# Fitting a nanobody to the helices of a bacterial HEPN protein

A helical surface that mixes charged and greasy side chains poses a chemical problem. A binder gains by covering the nonpolar patches, but each polar group it buries loses water and needs a new hydrogen-bond partner. Our target, a bacterial HEPN domain-containing protein or possibly one domain of it, presents such a surface.

Target sequence: MMPHEEWLIKAEHDLQAAVMLKSNSNLLDTSVYHTQQCAEKALKAFLVYHKREIEKTHHLKPLLDACSAIDHEFFILKKDVIFLSPFAAEFRYPGECLIPDESDVMSAITSAEKILYFIKRKFL

Starting nanobody: EVQLQASGGGLVQAGGSLRLSCAASRSSFILSLMGWYRQAPGKQRELVASIYFSSYAEYPDSVKGRFAISRDNAENTVYLQMNSLKPEDTAVYYCNTIAFLTAEFWGQGTQVTVSS

Co-folded model of the target and the binder:
């Protein structure tokens, strides 16, 4: 299995987790965390495919910038990356949680899907 | 084995409607991006609708407002409702899936013919 494919599998598992968790109103914050994780891992998959060093970061913006330096078409993901960026940090510490509503979760899942499939298409 | 079969095509007068369906033969529908494409004789295959697993849909301007894609994840089926059909919509319509990892599959087409 190619290294970038290992990252894509993990991204797909995060997306599946987000979709499963959205059905439980007590876990909406955990659901959006997994949408951010899906995006993070999909961007890392692209960087690995192009043999770039992966920074140990949860921040999506630096990852998007690194992808854009290889392929300028990545600029179309900027809005989705900005939207997803706060979801990882918000769930690391109790009392600092973003409490998303169901609409936020649906939008986050859609943004993660857009990023994932944009990147998967680069490998077709 | 993933098999996609597009059906529901036919002959229709301009201004009419058709509903296409595409059934998957396996439950590899989870997390799939499903799409409808069309190809007229002598032209390149073009996307006419796509739908994410979340049911978010995207359309090119040429069909936006006239075509509606939907998916039934329990039945592993995607639909394309085509309204206000024009002779320019005449083509073979194909369904497509991008499934787990980078697995891409195409269905056999169904003919749509729109007479003036």
């Amino acid at each position: 299995m190619m290294p970038h494919e290992e990252w894509l599998i993990k991204a797909e598992h995060d997306l599946q987790a987000a979709v499963m968790l959205k059905s439980n109103s007590n876990l909406l914050d955990t659901s959006v965390y997994h949408t951010q994780q899906c995006a993070e891992k999909a961007l890392k998959a692209f960087l690995v495919y192009h043999k770039r060093e992966i920074e140990k970061t949860h921040h999506l913006k630096p990852l998007l910038d690194a992808c854009s330096a290889i392929d300028h078409e990545f600029f179309i993901l900027k809005k989705d990356v900005i939207f997803l960026s706060p979801f990882a940090a918000e769930f690391r510490y109790p009392g600092e949680c973003l409490i998303p509503d169901e609409s936020d979760v649906m939008s986050a899942i859609t943004s993660a899907e857009k990023i994932l499939y944009f990147i998967k298409r680069k490998f077709l | 084995e993933v098999q996609l079969q597009a059906s529901g095509g036919g002959l229709v007068q301009a201004g009419g409607s058709l509903r296409l369906s595409c059934a998957a033969s396996r439950s590899s529908f989870i997390l799939s991006l499903m799409g409808w494409y069309r190809q007229a004789p002598g032209k390149q295959r073009e996307l006419v609708a796509s739908i994410y697993f979340s049911s978010y849909a995207e359309y090119p301007d040429s069909v936006k407002g006239r075509f509606a894609i939907s998916r039934d994840n329990a039945e592993n089926t995607v639909y394309l409702q085509m309204n206000s059909l024009k002779p320019e919509d005449t083509a073979v319509y194909y369904c497509n899936t991008i499934a787990f990892l980078t697995a891409e599959f195409w269905g056999q087409g169904t003919q749509v013919t729109v007479s003036s």

Numbering is sequential along each chain and follows no antibody scheme. The structures and binding effects described here are computed predictions rather than measurements.

The nanobody begins with all three binding loops engaged. CDR1 and CDR2 meet around target Tyr117, with CDR2 hydrogen-bonding to target Thr110 and Glu113. CDR3 runs past target Glu12 and Lys120 toward Phe123 and Leu124. Each trial adds mutations to the working design, the best so far, and is compared with it. Mutations always refer to the binder.

## Trial 1: M34K and F53Y

Predicted affinity following M34K and F53Y turns out lower. In CDR2, the new Tyr53 keeps the old phenylalanine's contact with target Val19 and its backbone hydrogen bond to Glu113, and also reaches Lys22. Position 34 has no steady target contact before or after, so the contacts do not explain the decline. Methionine here usually points into a nanobody's core, where a charge could be costly. The starting sequence remains the working design.

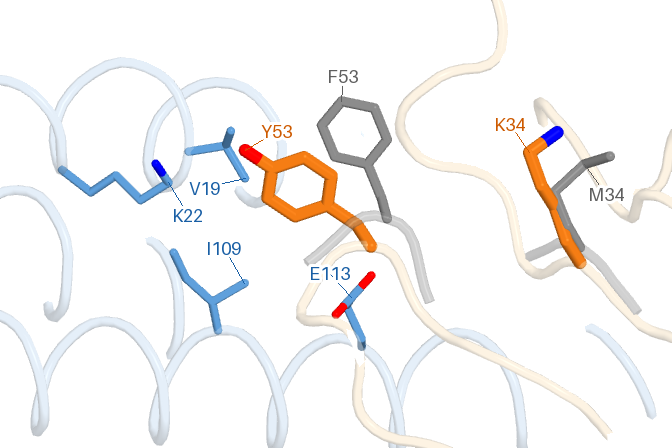
F53Y and M34K with target Val19, Lys22, Ile109 and Glu113; close-ups show old side chains in gray, new ones in orange and target residues in blue. In every panel, a dashed line is a polar contact in that particular model; a bond that most other predictions lack is treated as absent in the text.

## Trial 2: S54E and Y56T

The S54E and Y56T variant is predicted to bind far less strongly, and it cannot be placed reliably on the target. In the working design, binder Ser54 hydrogen-bonds to target Thr110 and Glu113, while binder Tyr56 lies against Thr110 and Lys114. A glutamate could repel Glu113, and threonine covers much less surface than tyrosine. Neither mutation is kept.

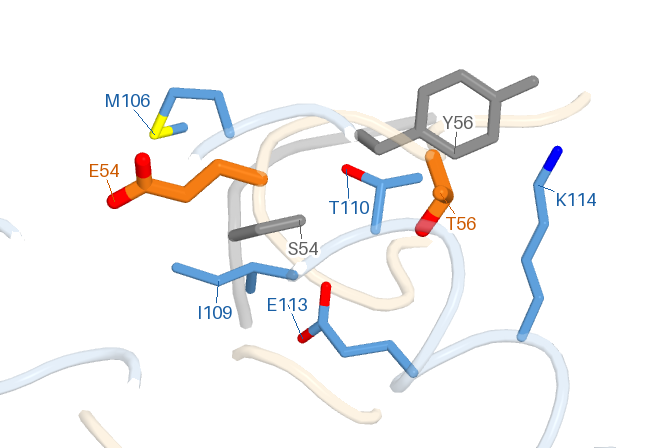
S54E and Y56T, overlaid on the earlier pose, with target Thr110, Glu113 and Lys114.

## Trial 3: Y52D, F53K and F100Y

When Y52D, F53K and F100Y are applied, modelled binding weakens greatly and the position of the nanobody becomes uncertain. The original rings cover separate patches of the target: binder Tyr52 meets Glu113, Lys114 and Tyr117, Phe53 meets Val19, and Phe100 meets Ile9 and Glu12. Exchanging two rings for charges plausibly removes much of this cover, though the shares of blame are unknown. The set is discarded.

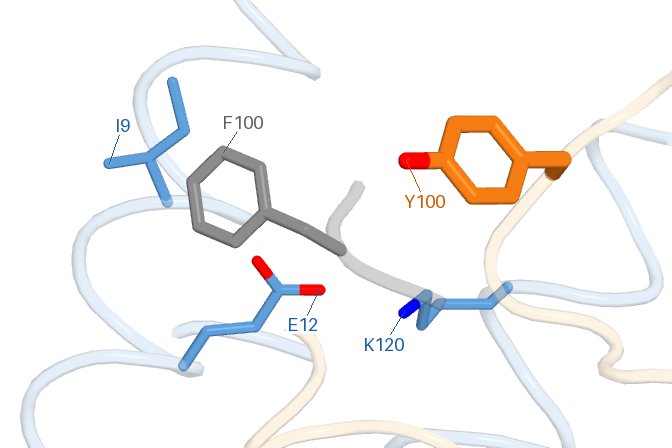
F100Y, overlaid on the earlier pose, with target Ile9, Glu12 and Lys120.

## Trial 4: S54N

Under S54N, the interface is expected to become far weaker, with no dependable binding geometry. This single mutation isolates the binder serine that bonds to target Thr110 and Glu113. Asparagine can also form hydrogen bonds, but its amide is larger and points them differently. Polarity alone therefore seems insufficient here, and the serine stays.

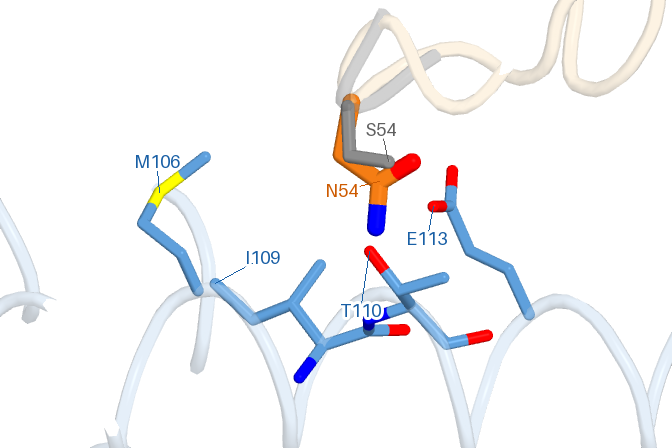
S54N, overlaid on the earlier pose, with target Met106, Ile109, Thr110 and Glu113.

## Trial 5: Y52F, Y56D and F100L

When Y52F, Y56D and F100L enter the working design, predicted binding declines sharply, and no trustworthy complex emerges. Binder position 52 loses its hydroxyl, position 56 loses the ring beside target Thr110 and Lys114, and position 100 loses the ring beside target Ile9 and Glu12. Aspartate might attract Lys114, but it cannot lie along a lysine's hydrocarbon stem as tyrosine can. The effects are inseparable, and all are dropped.

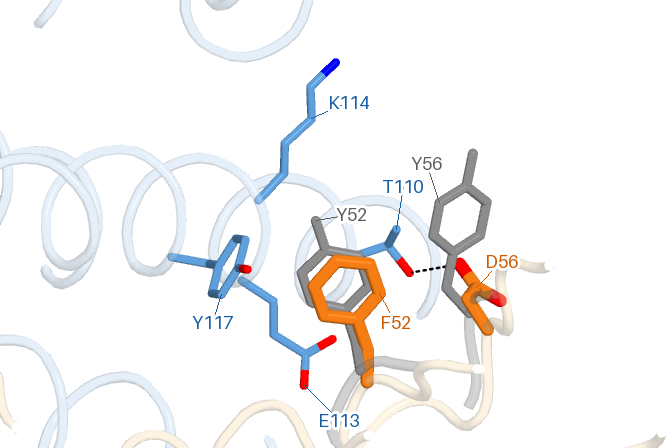
Y52F and Y56D with target Thr110, Glu113, Lys114 and Tyr117.

## Trial 6: F53Y, L101G and T102L

Computed affinity following F53Y, L101G and T102L turns out higher. In CDR3, Thr102 touched only target Phe123, whereas Leu102 nestles among Leu8, Lys120, Phe123 and Leu124. A branched hydrocarbon suits this largely nonpolar patch.

Binder Gly101 gives up the leucine's contacts with target Glu5 and Ile9 but retains the backbone hydrogen bonds to Glu12 and Lys120. Binder Tyr53 keeps its backbone bond to target Glu113 while losing Val19, and binder Phe100 gains target His13. Leu102 is a plausible source of the gain, although this trial does not isolate it. All three mutations join the working design.

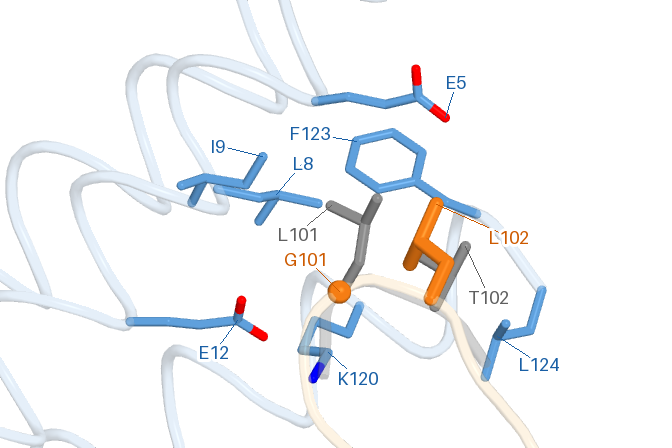
T102L and L101G with target Glu5, Leu8, Ile9, Glu12, Lys120, Phe123 and Leu124.

## Trial 7: Y52R, S54G and I98T

The Y52R, S54G and I98T variant is expected to bind much less strongly, and its placement is unreliable. Arginine replaces the ring beside target Lys114 and Tyr117, and glycine removes the hydroxyl near target Thr110 and Glu113. Threonine offers less hydrocarbon than binder Ile98 did to target Tyr117 and Leu124. Any of these could matter, and none is retained.

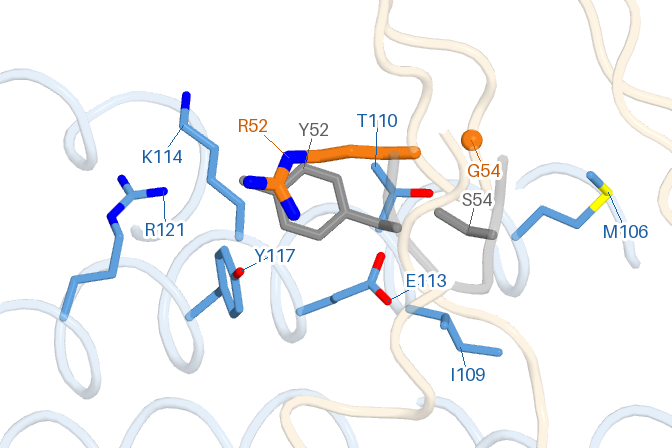
Y52R and S54G with target Thr110, Glu113, Lys114 and Tyr117.

## Trial 8: L31W and L33Y

When L31W and L33Y are applied to CDR1, contact with the target is predicted to weaken. Binder Leu31 touched target Leu15 and Gln16 and made a backbone hydrogen bond to Tyr117. Trp31 loses these and touches Val19 instead, suggesting that its bulk displaces the loop. Binder Tyr33 still meets target Tyr117, and binder Ile98 gains target Lys120, but the working design keeps both leucines.

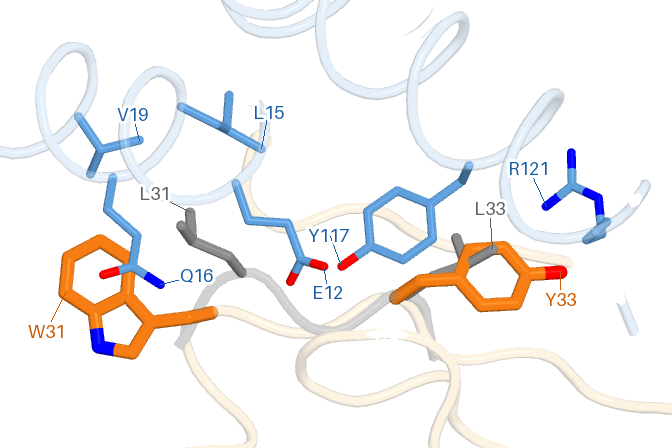
L31W and L33Y with target Leu15, Gln16, Val19 and Tyr117.

## Trial 9: L33Y, Y52I and I98T

Under L33Y, Y52I and I98T, the modelled interface becomes much weaker and its arrangement doubtful. All three original side chains touch target Tyr117. Enlarging one while shrinking the others may spoil their shared fit around that ring. The mutations are set aside.

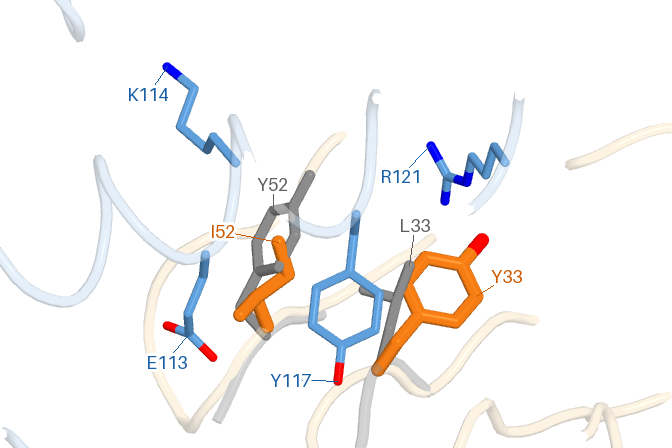
Y52I and L33Y, overlaid on the earlier pose, with target Glu113, Lys114, Tyr117 and Arg121.

## Trial 10: L31T and Y52N

With L31T and Y52N introduced, predicted binding falls steeply, leaving no credible docking arrangement. Both substitute smaller, polar side chains. This probably reduces the cover over target Leu15 and Gln16 from position 31, and over Glu113, Lys114 and Tyr117 from position 52. The working design is unchanged.

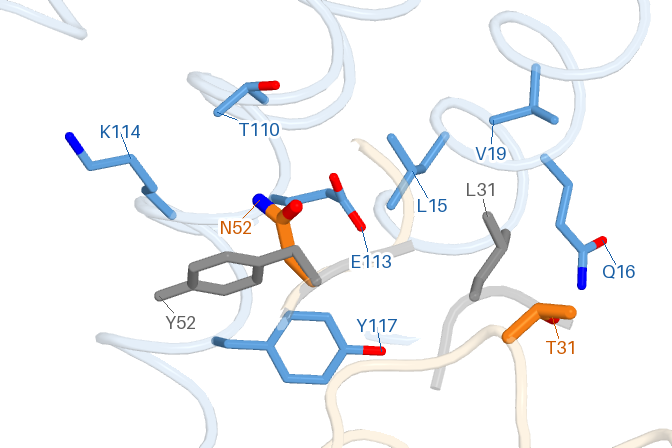
L31T and Y52N, overlaid on the earlier pose, with target Leu15, Gln16, Glu113, Lys114 and Tyr117.

## Trial 11: S54T and A103R

Predicted affinity following S54T and A103R turns out higher. Binder Thr54 keeps the hydrogen bond to target Thr110, loses the serine's bonds to Glu113, and now rests against Met106, Ile109 and Thr110. Binder Tyr53 also reaches target Lys22.

Threonine preserves a hydroxyl close to the backbone, which glutamate, asparagine and glycine all lack, and adds a methyl group suited to nonpolar neighbors. That may explain the gain. Position 103 makes no steady contact as alanine or arginine, but an indirect contribution remains possible. Both mutations are carried forward.

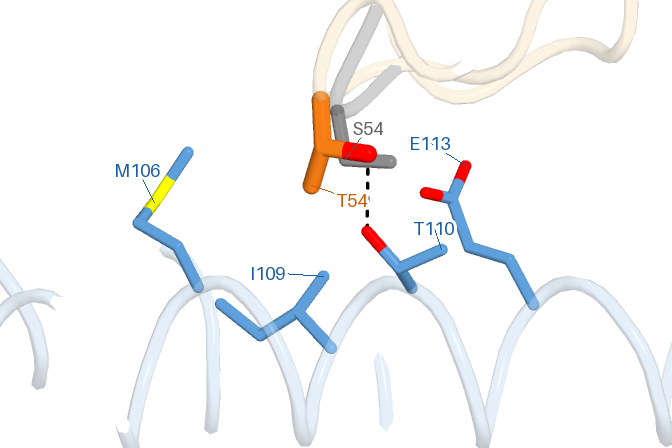
S54T with target Met106, Ile109, Thr110 and Glu113.

## Trial 12: Y52R and Y56V

The Y52R and Y56V variant is predicted to bind far more weakly, without a convincing position on the target. Both original tyrosines flank target Lys114. Arginine could pair with target Glu113 but would also bring a like charge near that lysine, and valine has much less reach than a ring. Both tyrosines stay.

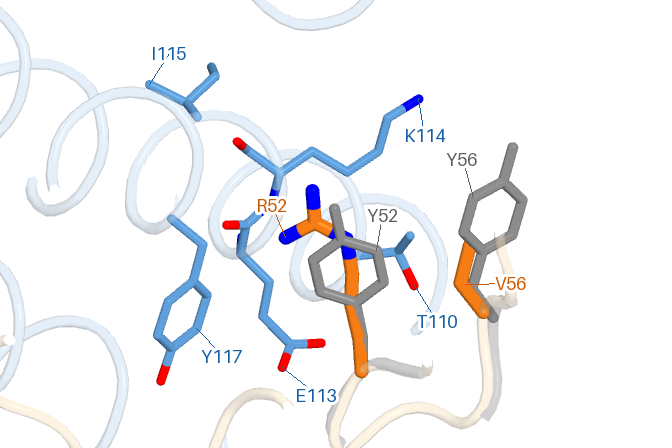
Y52R and Y56V, overlaid on the earlier pose, with target Thr110, Glu113, Lys114 and Tyr117.

## Trial 13: I98Y

When I98Y is applied, modelled binding strengthens. Like the isoleucine, binder Tyr98 touches target Tyr117 and Leu124, though it loses Arg121. The contacts of CDR1 shift too. Binder Leu31 releases target Gln16 and Val19 and its backbone bond to Tyr117. Binder Ile30 takes over at Val19 and bonds to Gln16 through the backbone, while binder Ser32 hydrogen-bonds to target Glu113.

The gain belongs to this one mutation, but it may arise from the broader ring, the reseated loop or both. Tyr98 enters the working design.

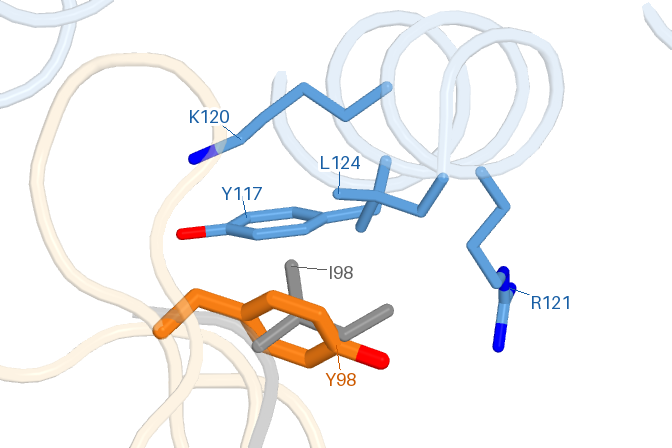
I98Y with target Tyr117, Lys120, Arg121 and Leu124.

## Trial 14: L33M and F100M

Under L33M and F100M, the interface is expected to become far weaker, and the complex is no longer well defined. Binder Leu33 meets target Tyr117, and binder Phe100 by now lies against target Glu12, His13 and Gln16. Methionine is nonpolar too, but its flexible chain may reproduce neither shape. Neither mutation is adopted.

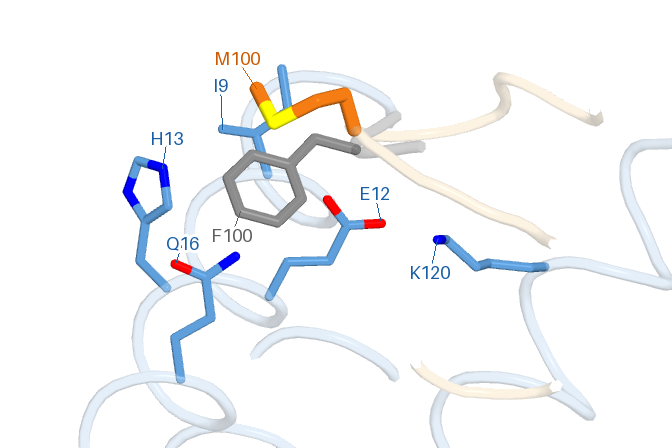
F100M with target Ile9, Glu12, His13, Gln16 and Lys120.

## Trial 15: S55G and L102T

When S55G and L102T are introduced, computed binding declines greatly. Binder Leu102 contacts target Glu5, Leu8, Phe123 and Leu124, with a backbone hydrogen bond to Glu5. Threonine only grazes Glu5, Leu8 and Leu124, which supports the inference that this patch favors a larger hydrocarbon. Position 55 has no steady contact either way, although glycine could loosen CDR2. The pair is rejected.

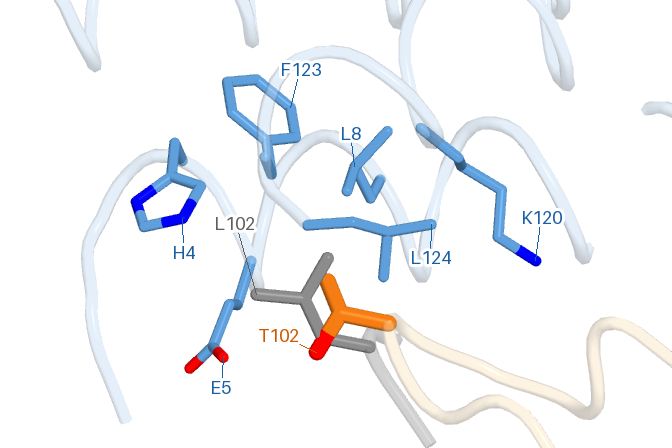
L102T with target Glu5, Leu8, Phe123 and Leu124.

## Trial 16: I30K, Y53R and Y56F

The I30K, Y53R and Y56F variant is predicted to bind much less strongly, and its orientation is unresolved. Binder Ile30 and Tyr53 both touch target Val19, and Tyr53 also meets Lys22. Two positive charges probably suit that neighborhood poorly. The effect of removing the binder's Tyr56 hydroxyl cannot be separated, and none of these mutations is kept.

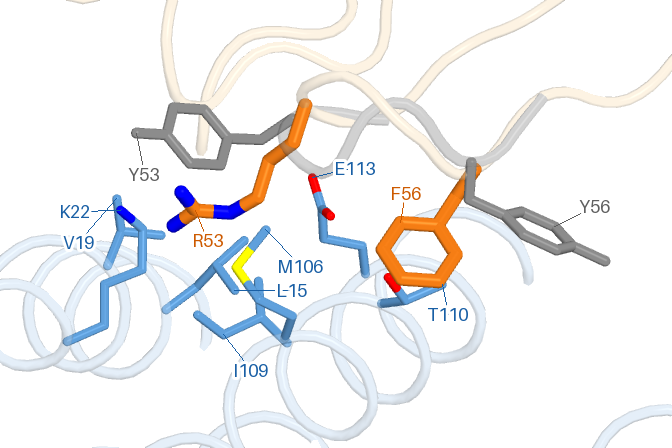
Y53R and Y56F, overlaid on the earlier pose, with target Val19, Lys22, Thr110 and Glu113.

## What this target asks of a binder

The best design is the one from trial 13, carrying F53Y, S54T, I98Y, L101G, T102L and A103R. It is predicted to bind far better than the start, through a confidently modelled interface.

Final nanobody: EVQLQASGGGLVQAGGSLRLSCAASRSSFILSLMGWYRQAPGKQRELVASIYYTSYAEYPDSVKGRFAISRDNAENTVYLQMNSLKPEDTAVYYCNTYAFGLREFWGQGTQVTVSS

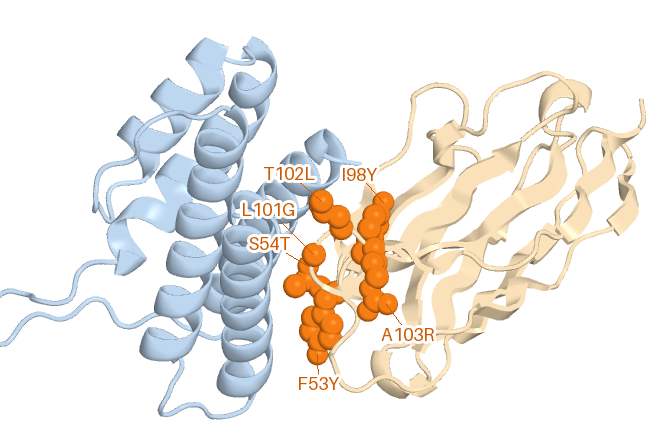
The final complex, with the target pale blue, the binder pale orange and side chains that differ from the start as orange spheres.

The predictions favor surrounding target Tyr117 with binder Leu33, Tyr52 and Tyr98, and keeping rings at binder positions 53, 56 and 100. Position 54 appears to need a small hydroxyl side chain for target Thr110, with threonine also reaching Met106 and Ile109. Leucine at 102 suits the patch formed by target Leu8, Phe123 and Leu124. Binder Ala99 and Gly101 contribute backbone hydrogen bonds, while Ile30 and Ser32 hold CDR1 against target Gln16, Val19 and Glu113.

The predictions disfavor asparagine at 54, variants that shrink the contact rings or exchange them for charges, and the bulky pairing at 31 and 33. Most of these lessons come from combined mutations and are tentative for any one position. Overall, this charged surface is predicted to prefer close-fitting rings, hydrocarbons and well-placed hydrogen bonds to added charge at the contact positions.